The target is a bacterial protein containing a DUF3024 domain. The site is a set of β-strands and nearby loops, rich in lysine, arginine and histidine, and the binder is a helical miniprotein of 78 residues.

Target sequence: MKEILDKYKDIIKKYEILVWDSEPLAYRFKAIITFMDDSRLLIKDYTFPHGRKYSFHWQDRNSHLIIRWDNAMHWKDIDTFPHHKHEKASISSSKEVTLEDILNHIYEILNDGH

Starting binder: NMSYAQRDLLSSREGTLLVIIDDDDVAYEVVDLVAEGRYDDAFDLVKANVNREDVGMLPTVRALIDEFAREVERERAQ

The two are predicted to dock like this:
Amino acid sequence: MKEILDKYKDIIKKYEILVWDSEPLAYRFKAIITFMDDSRLLIKDYTFPHGRKYSFHWQDRNSHLIIRWDNAMHWKDIDTFPHHKHEKASISSSKEVTLEDILNHIYEILNDGH
Amino acid sequence: NMSYAQRDLLSSREGTLLVIIDDDDVAYEVVDLVAEGRYDDAFDLVKANVNREDVGMLPTVRALIDEFAREVERERAQ
């Protein structure tokens, strides 16, 4: 985990780990990353024997959604169900993603803004 | 029916709630209560279901609900 955060340290202003534990049948990670533009990524990434439950919520400095990736079983009509992403009020397909995928995506967006 | 701005605000609350509440059905119930203008009921449900590690987020959640309520009122006054 710290290796991934160090890889993207150029865009990370600070981060806060709220949960980082592993049990015989569960791995749980929760954190908040603040980026150099004051946007934030709220992270919930749980791994169980029967599946993974995640929410990666990227919001701007005013706490308004930029992009969210999650696998909540609410949007059953998407062809990548349960994996999906939200941009503003729009929902679309998404592959299953890792924190590294998310940070790489954010890195590209923040650097393309130059 | 909600404006586009109201829907954008609500989508942002949805994402925060999915992080701090592990039962996704409860998180979406909170979203529905906010959309219906039942703001105190929504916050009560958050308090009853927020993960222990996220209790410090409760003031932020209250502020986010209040922001949505202010946007609803601003649009009604136009």

All structures and binding outcomes here are computed predictions, not experimental measurements. Each step mutates the baseline, meaning the best binder so far.

Step 1, Asp22Glu, is strongly disfavored by the calculation. Binder Asp22, in the loop after helix 1, forms a salt bridge with target Lys44 and hydrogen bonds with Tyr46 and, through its backbone, Lys53. The variant has no reliable placement on the target. Since glutamate keeps the charge, its extra length is the likely problem.

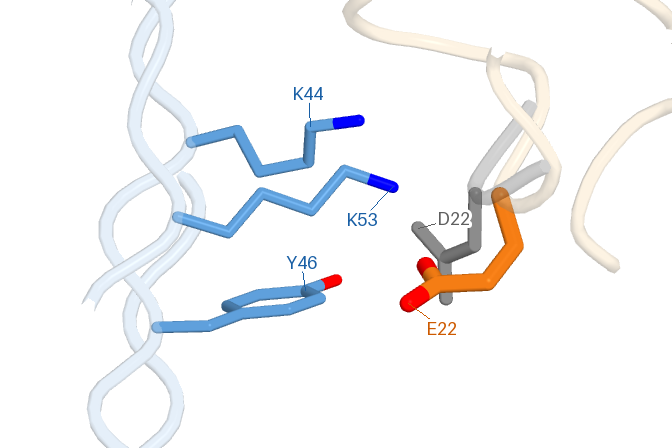
Asp22Glu, with the old side chain in gray, the new one in orange, and target Lys44, Tyr46 and Lys53 in blue. Each close-up shows one of several predicted models, with close polar atoms joined by dashes; the text goes by what most predictions agree on, which may be fewer bonds.

Step 2 pairs Leu9Asp with Asp24Phe and is heavily disfavored. Leu9 in helix 1 only grazes target His64, while Asp24 in helix 2 pairs with target Lys53. No convincing complex emerges. Losing that salt bridge could be responsible, but so could putting a charge in place of leucine.

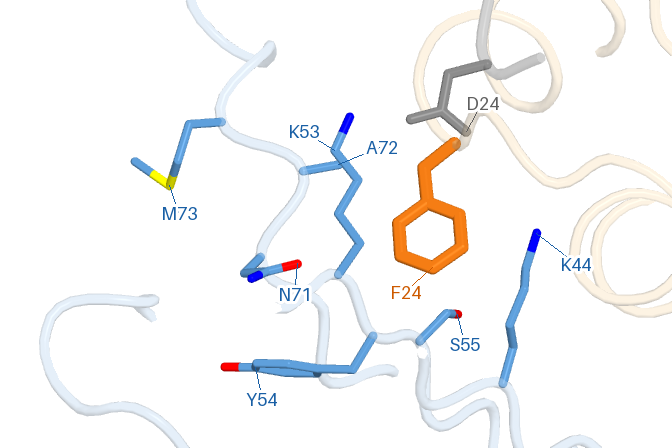
Asp24Phe near target Lys44, Lys53 and Ala72.

Step 3 is Ser12Tyr, which the calculation strongly disfavors. This helix 1 serine rests against target Leu65 and hydrogen bonds to its backbone. With tyrosine the binding mode is uncertain, perhaps because a ring cannot fit so close a contact.

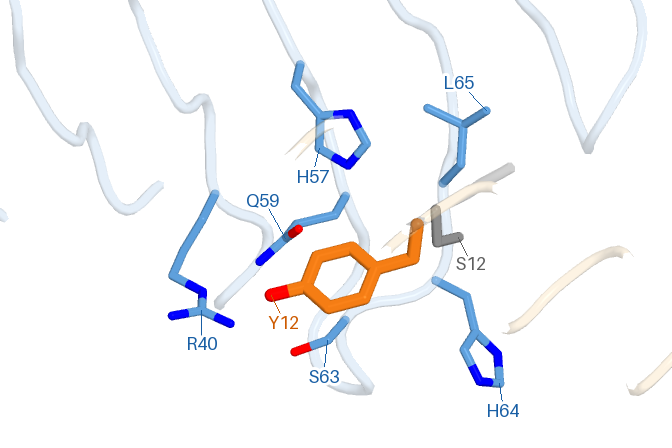
Ser12Tyr beside target Gln59, His64 and Leu65.

Step 4 combines Ser11Asp and Thr16Leu, both in helix 1, and is favored. Position 11 trades a hydrogen bond to the backbone of target Lys88 for light contact with Leu65, Arg68 and Trp75. Where Thr16 merely brushes target His57 and Gln59, Leu16 packs against His57 and makes a backbone hydrogen bond to it. Binder Val19 also gains contact with target Ser55, while binder Tyr28 loses its hydrogen bond to target Trp75. Closer packing and an acid near arginine may both help, but their effects cannot be separated. Both mutations enter the baseline.

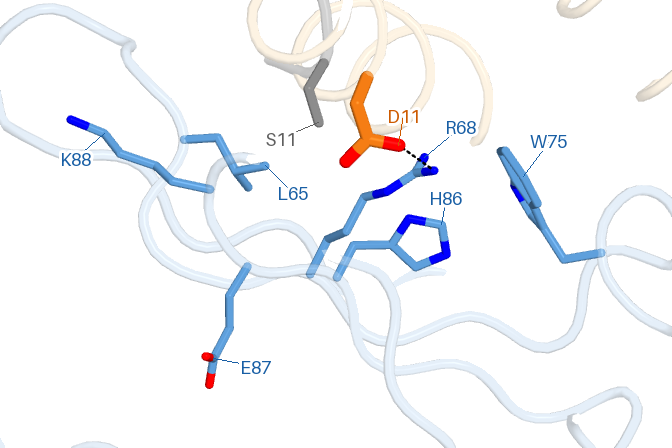
Ser11Asp with target Leu65, Arg68, Trp75 and Lys88.

Step 5, Ala48Ser, is favored and carried forward. Neither residue at this helix 3 position keeps contact with the target, so the contacts do not explain the gain.

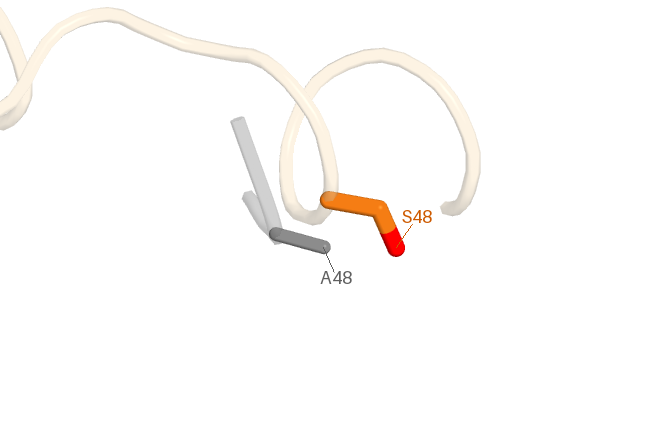
Ala48Ser, with no target residue close enough to draw.

Step 6, Asp23Glu, comes out about neutral. Neither acid at this loop position steadily engages the target, which may be why length matters less here than at position 22. The baseline keeps Asp23.

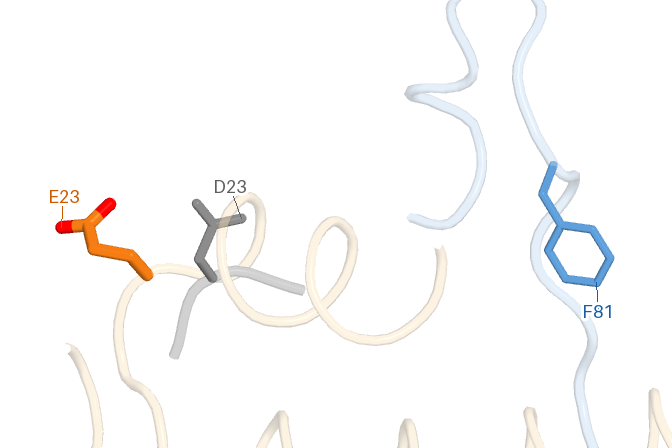
Asp23Glu with target Phe81.

Step 7 makes Asp24Trp, and the calculation disfavors it. Tryptophan lies against target Lys53, Ala72 and Trp75, and binder Val19 gains a backbone hydrogen bond to target Lys44. However, the Lys53 salt bridge goes, as does one that binder Asp11 makes with target Arg68 in the current baseline. The added packing apparently does not repay the lost charge pairing.

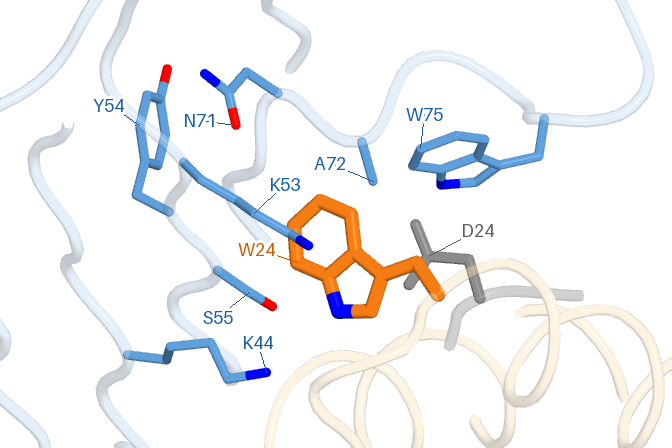
Asp24Trp among target Lys53, Ala72 and Trp75.

Step 8, Val31Ile, is favored and joins the baseline. Position 31 in helix 2 has no lasting target contact before or after. The extra methyl group might improve the binder's own packing, though that is conjecture.

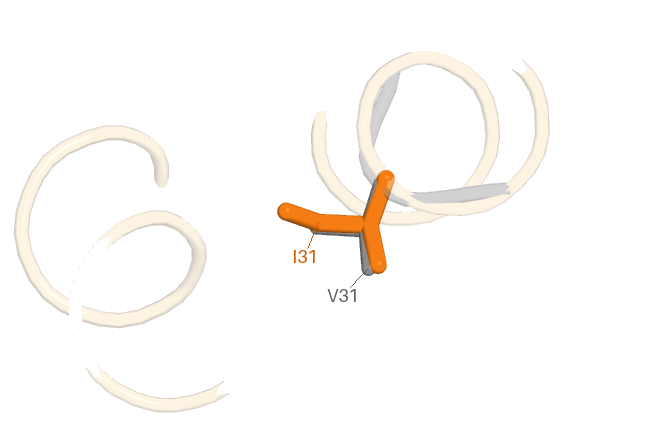
Val31Ile, with the old binder laid onto the new pose and no target residue near enough to show.

In step 9, Tyr28Asn is disfavored by a wide margin. The helix 2 tyrosine packs against target His74, which asparagine hardly reaches. This suggests that the histidine needs a broad aromatic partner.

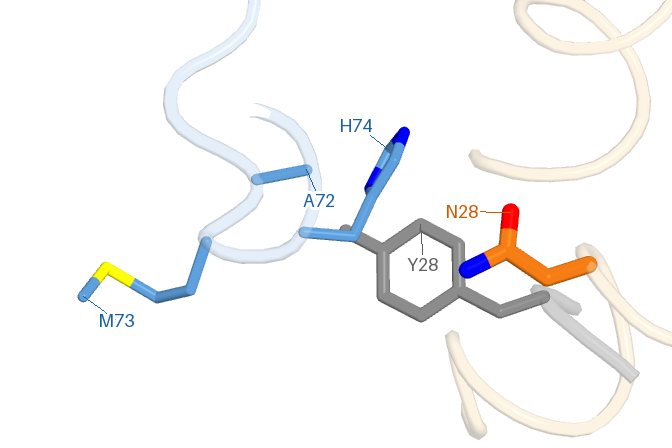
Tyr28Asn next to target Ala72, Met73 and His74.

Step 10, Leu18Trp, is strongly disfavored. Binder Leu18 in helix 1 sits against target Ala72, and its backbone hydrogen bonds to target Lys44. The variant cannot be placed with confidence. A bulky indole may hold the backbone too far from the strand.

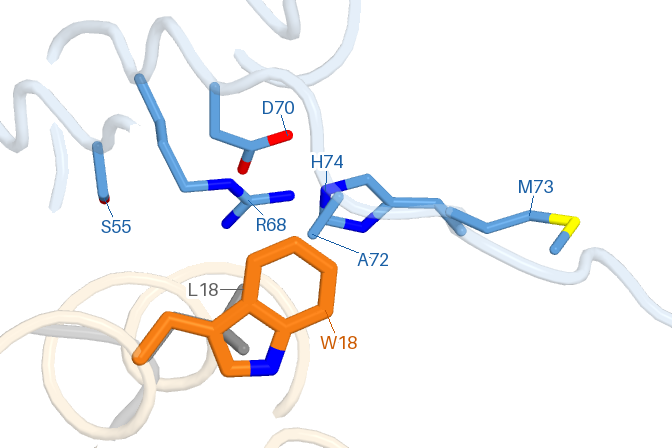
Binder Leu18Trp with target Ser55, Arg68, Asp70 and Ala72.

Step 11 introduces Glu53Gln, and the calculation disfavors it sharply. This loop glutamate lies against the target's Leu18, Val19 and Lys30 and forms a salt bridge with the lysine. The variant gives no dependable complex. Glutamine is nearly the same size, which points to the missing charge.

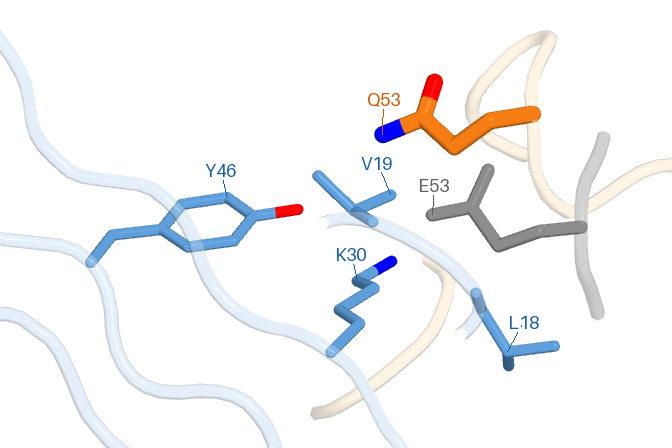
Glu53Gln beside target Leu18, Val19, Lys30 and Tyr46.

Step 12, Glu14Arg with Leu64Gln, is heavily disfavored. Glu14 in helix 1 packs against target Arg68 and forms a salt bridge with it, whereas arginine puts two positive charges together. In helix 4, Leu64 skims target Ser63 and His64, and glutamine skims only Ser63. Repulsion is the more obvious explanation, but neither mutation is tested alone.

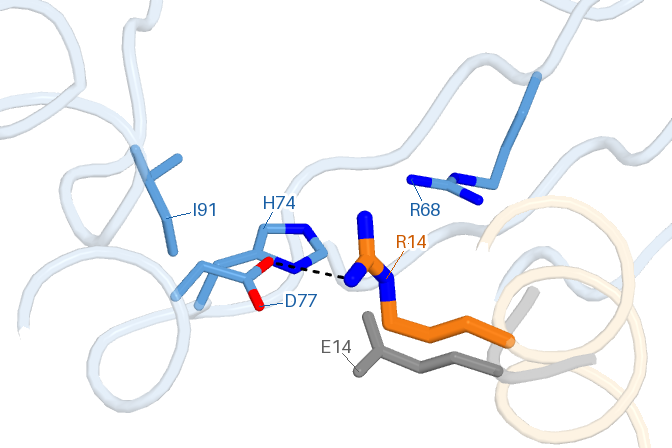
Glu14Arg near target Arg68, His74 and Asp77.

In step 13, Leu16His is strongly disfavored by the calculation. The baseline leucine provides packing and a backbone hydrogen bond at target His57, and with histidine no trustworthy arrangement is found. A polar ring probably suits this spot less well than an aliphatic side chain.

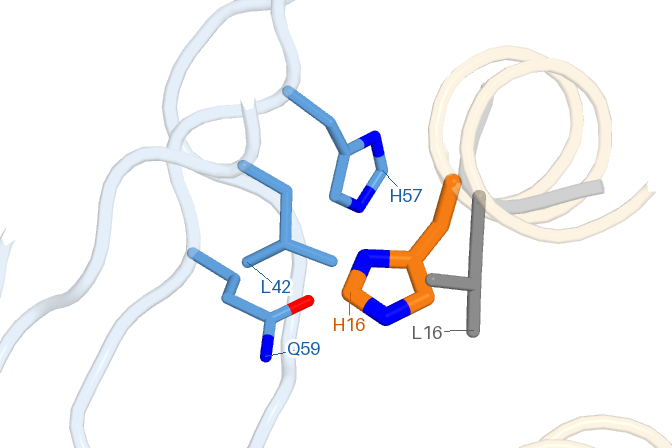
Leu16His, laid onto the earlier design's pose, with target Leu42, His57 and Gln59.

Step 14 joins Val19Phe to Lys47Trp and is disfavored by a large margin. Binder Val19, at the end of helix 1, contacts target Leu42 and Ser55. Phenylalanine keeps the backbone hydrogen bond to target Lys30 and packs against the target's Leu18, Lys30, Ile32, Leu42 and Ile43, but the binder shifts. Binder Leu18, Asp24 and Tyr28 gain contacts with target Arg68, Ala72 and Trp75, respectively. Meanwhile binder Ser12 and Glu14 lose their packing against target Leu65 and Arg68, and binder Leu16 loses its hydrogen bond to target His57. The ring seems to lever helix 1 out of place, although Lys47Trp in helix 3, with no steady target contact either way, could contribute.

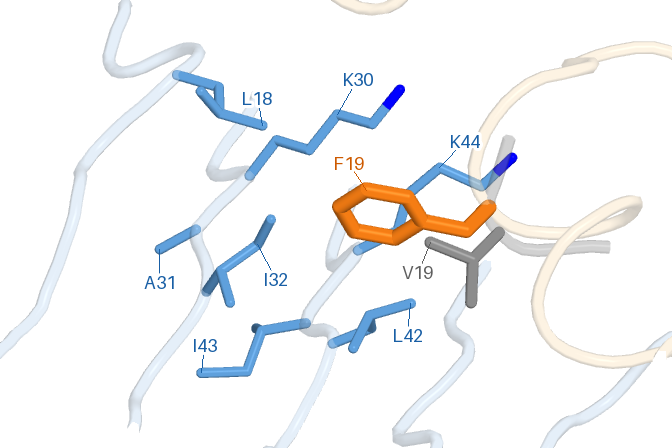
Binder Val19Phe among target Leu18, Lys30, Ile32, Leu42 and Ile43.

Step 15, Ser12Trp plus Tyr28Met, is strongly disfavored. Tryptophan retains the serine's contact with target Leu65, but methionine gives up the packing against target His74 and only grazes Lys76. Single mutations at both positions have already fared poorly, so either could be at fault.

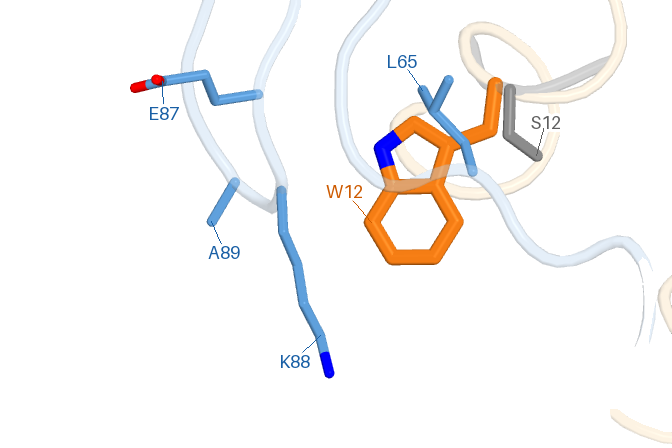
Ser12Trp with target Leu65, Glu87, Lys88 and Ala89.

Step 16 is Asn51His, which the calculation heavily disfavors. This loop asparagine makes only glancing contact with target Lys30 and Tyr46, yet the variant has no well-defined binding mode. Such faint contacts do not account for so large a loss.

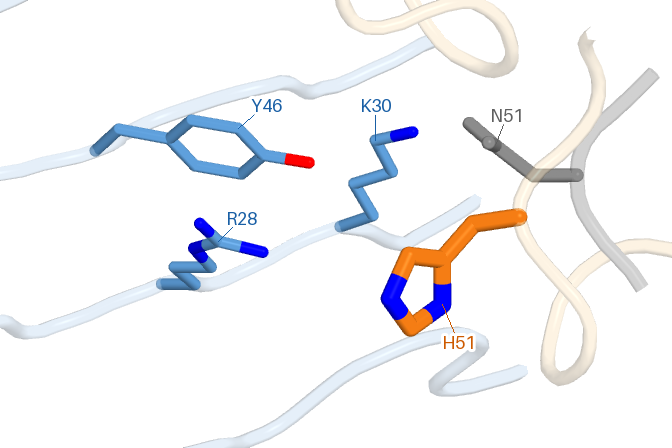
Asn51His near target Arg28, Lys30 and Tyr46.

The best design is the baseline from step 8, carrying Ser11Asp, Thr16Leu, Val31Ile and Ala48Ser. The calculation strongly favors it over the start and predicts its interface with confidence.

Final binder: NMSYAQRDLLDSREGLLLVIIDDDDVAYEVIDLVAEGRYDDAFDLVKSNVNREDVGMLPTVRALIDEFAREVERERAQ

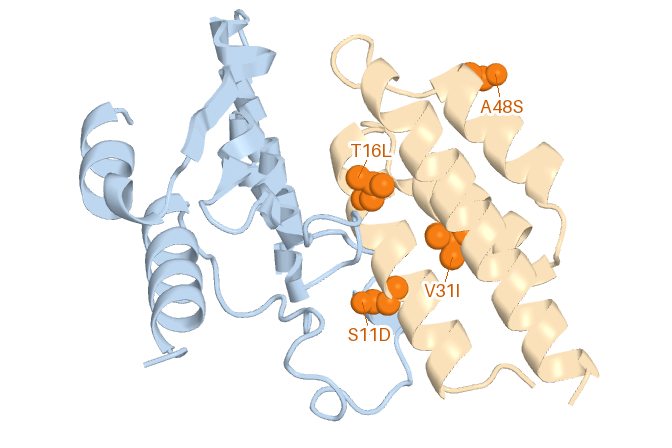
The whole final complex, with the target pale blue, the binder pale orange and the side chains that differ from the start as orange spheres.

For this target, the predictions favor acidic side chains facing its basic ones: binder Asp11 and Glu14 at target Arg68, Asp22 at Lys44, Asp24 at Lys53, and Glu53 and Asp54 at Lys30. Reach appears to count as well as charge, with position 22 preferring the shorter acid.

Alongside those charge pairs, they favor modest aliphatic residues at binder positions 16, 18 and 19, whose backbones hydrogen bond to target His57, Lys44 and Lys30. The target's loops are met by a small binder Ser12 at Leu65, an aromatic Tyr28 at His74 and Glu67 at His64, though Glu67, like Asp54, is never varied. Away from the interface, Ile31 and Ser48 are preferred for unclear reasons. The predictions argue against removing or reversing the paired charges, replacing Tyr28 with a non-aromatic residue, and putting rings at binder positions 12, 16, 18, 24, 51 or, probably, 19.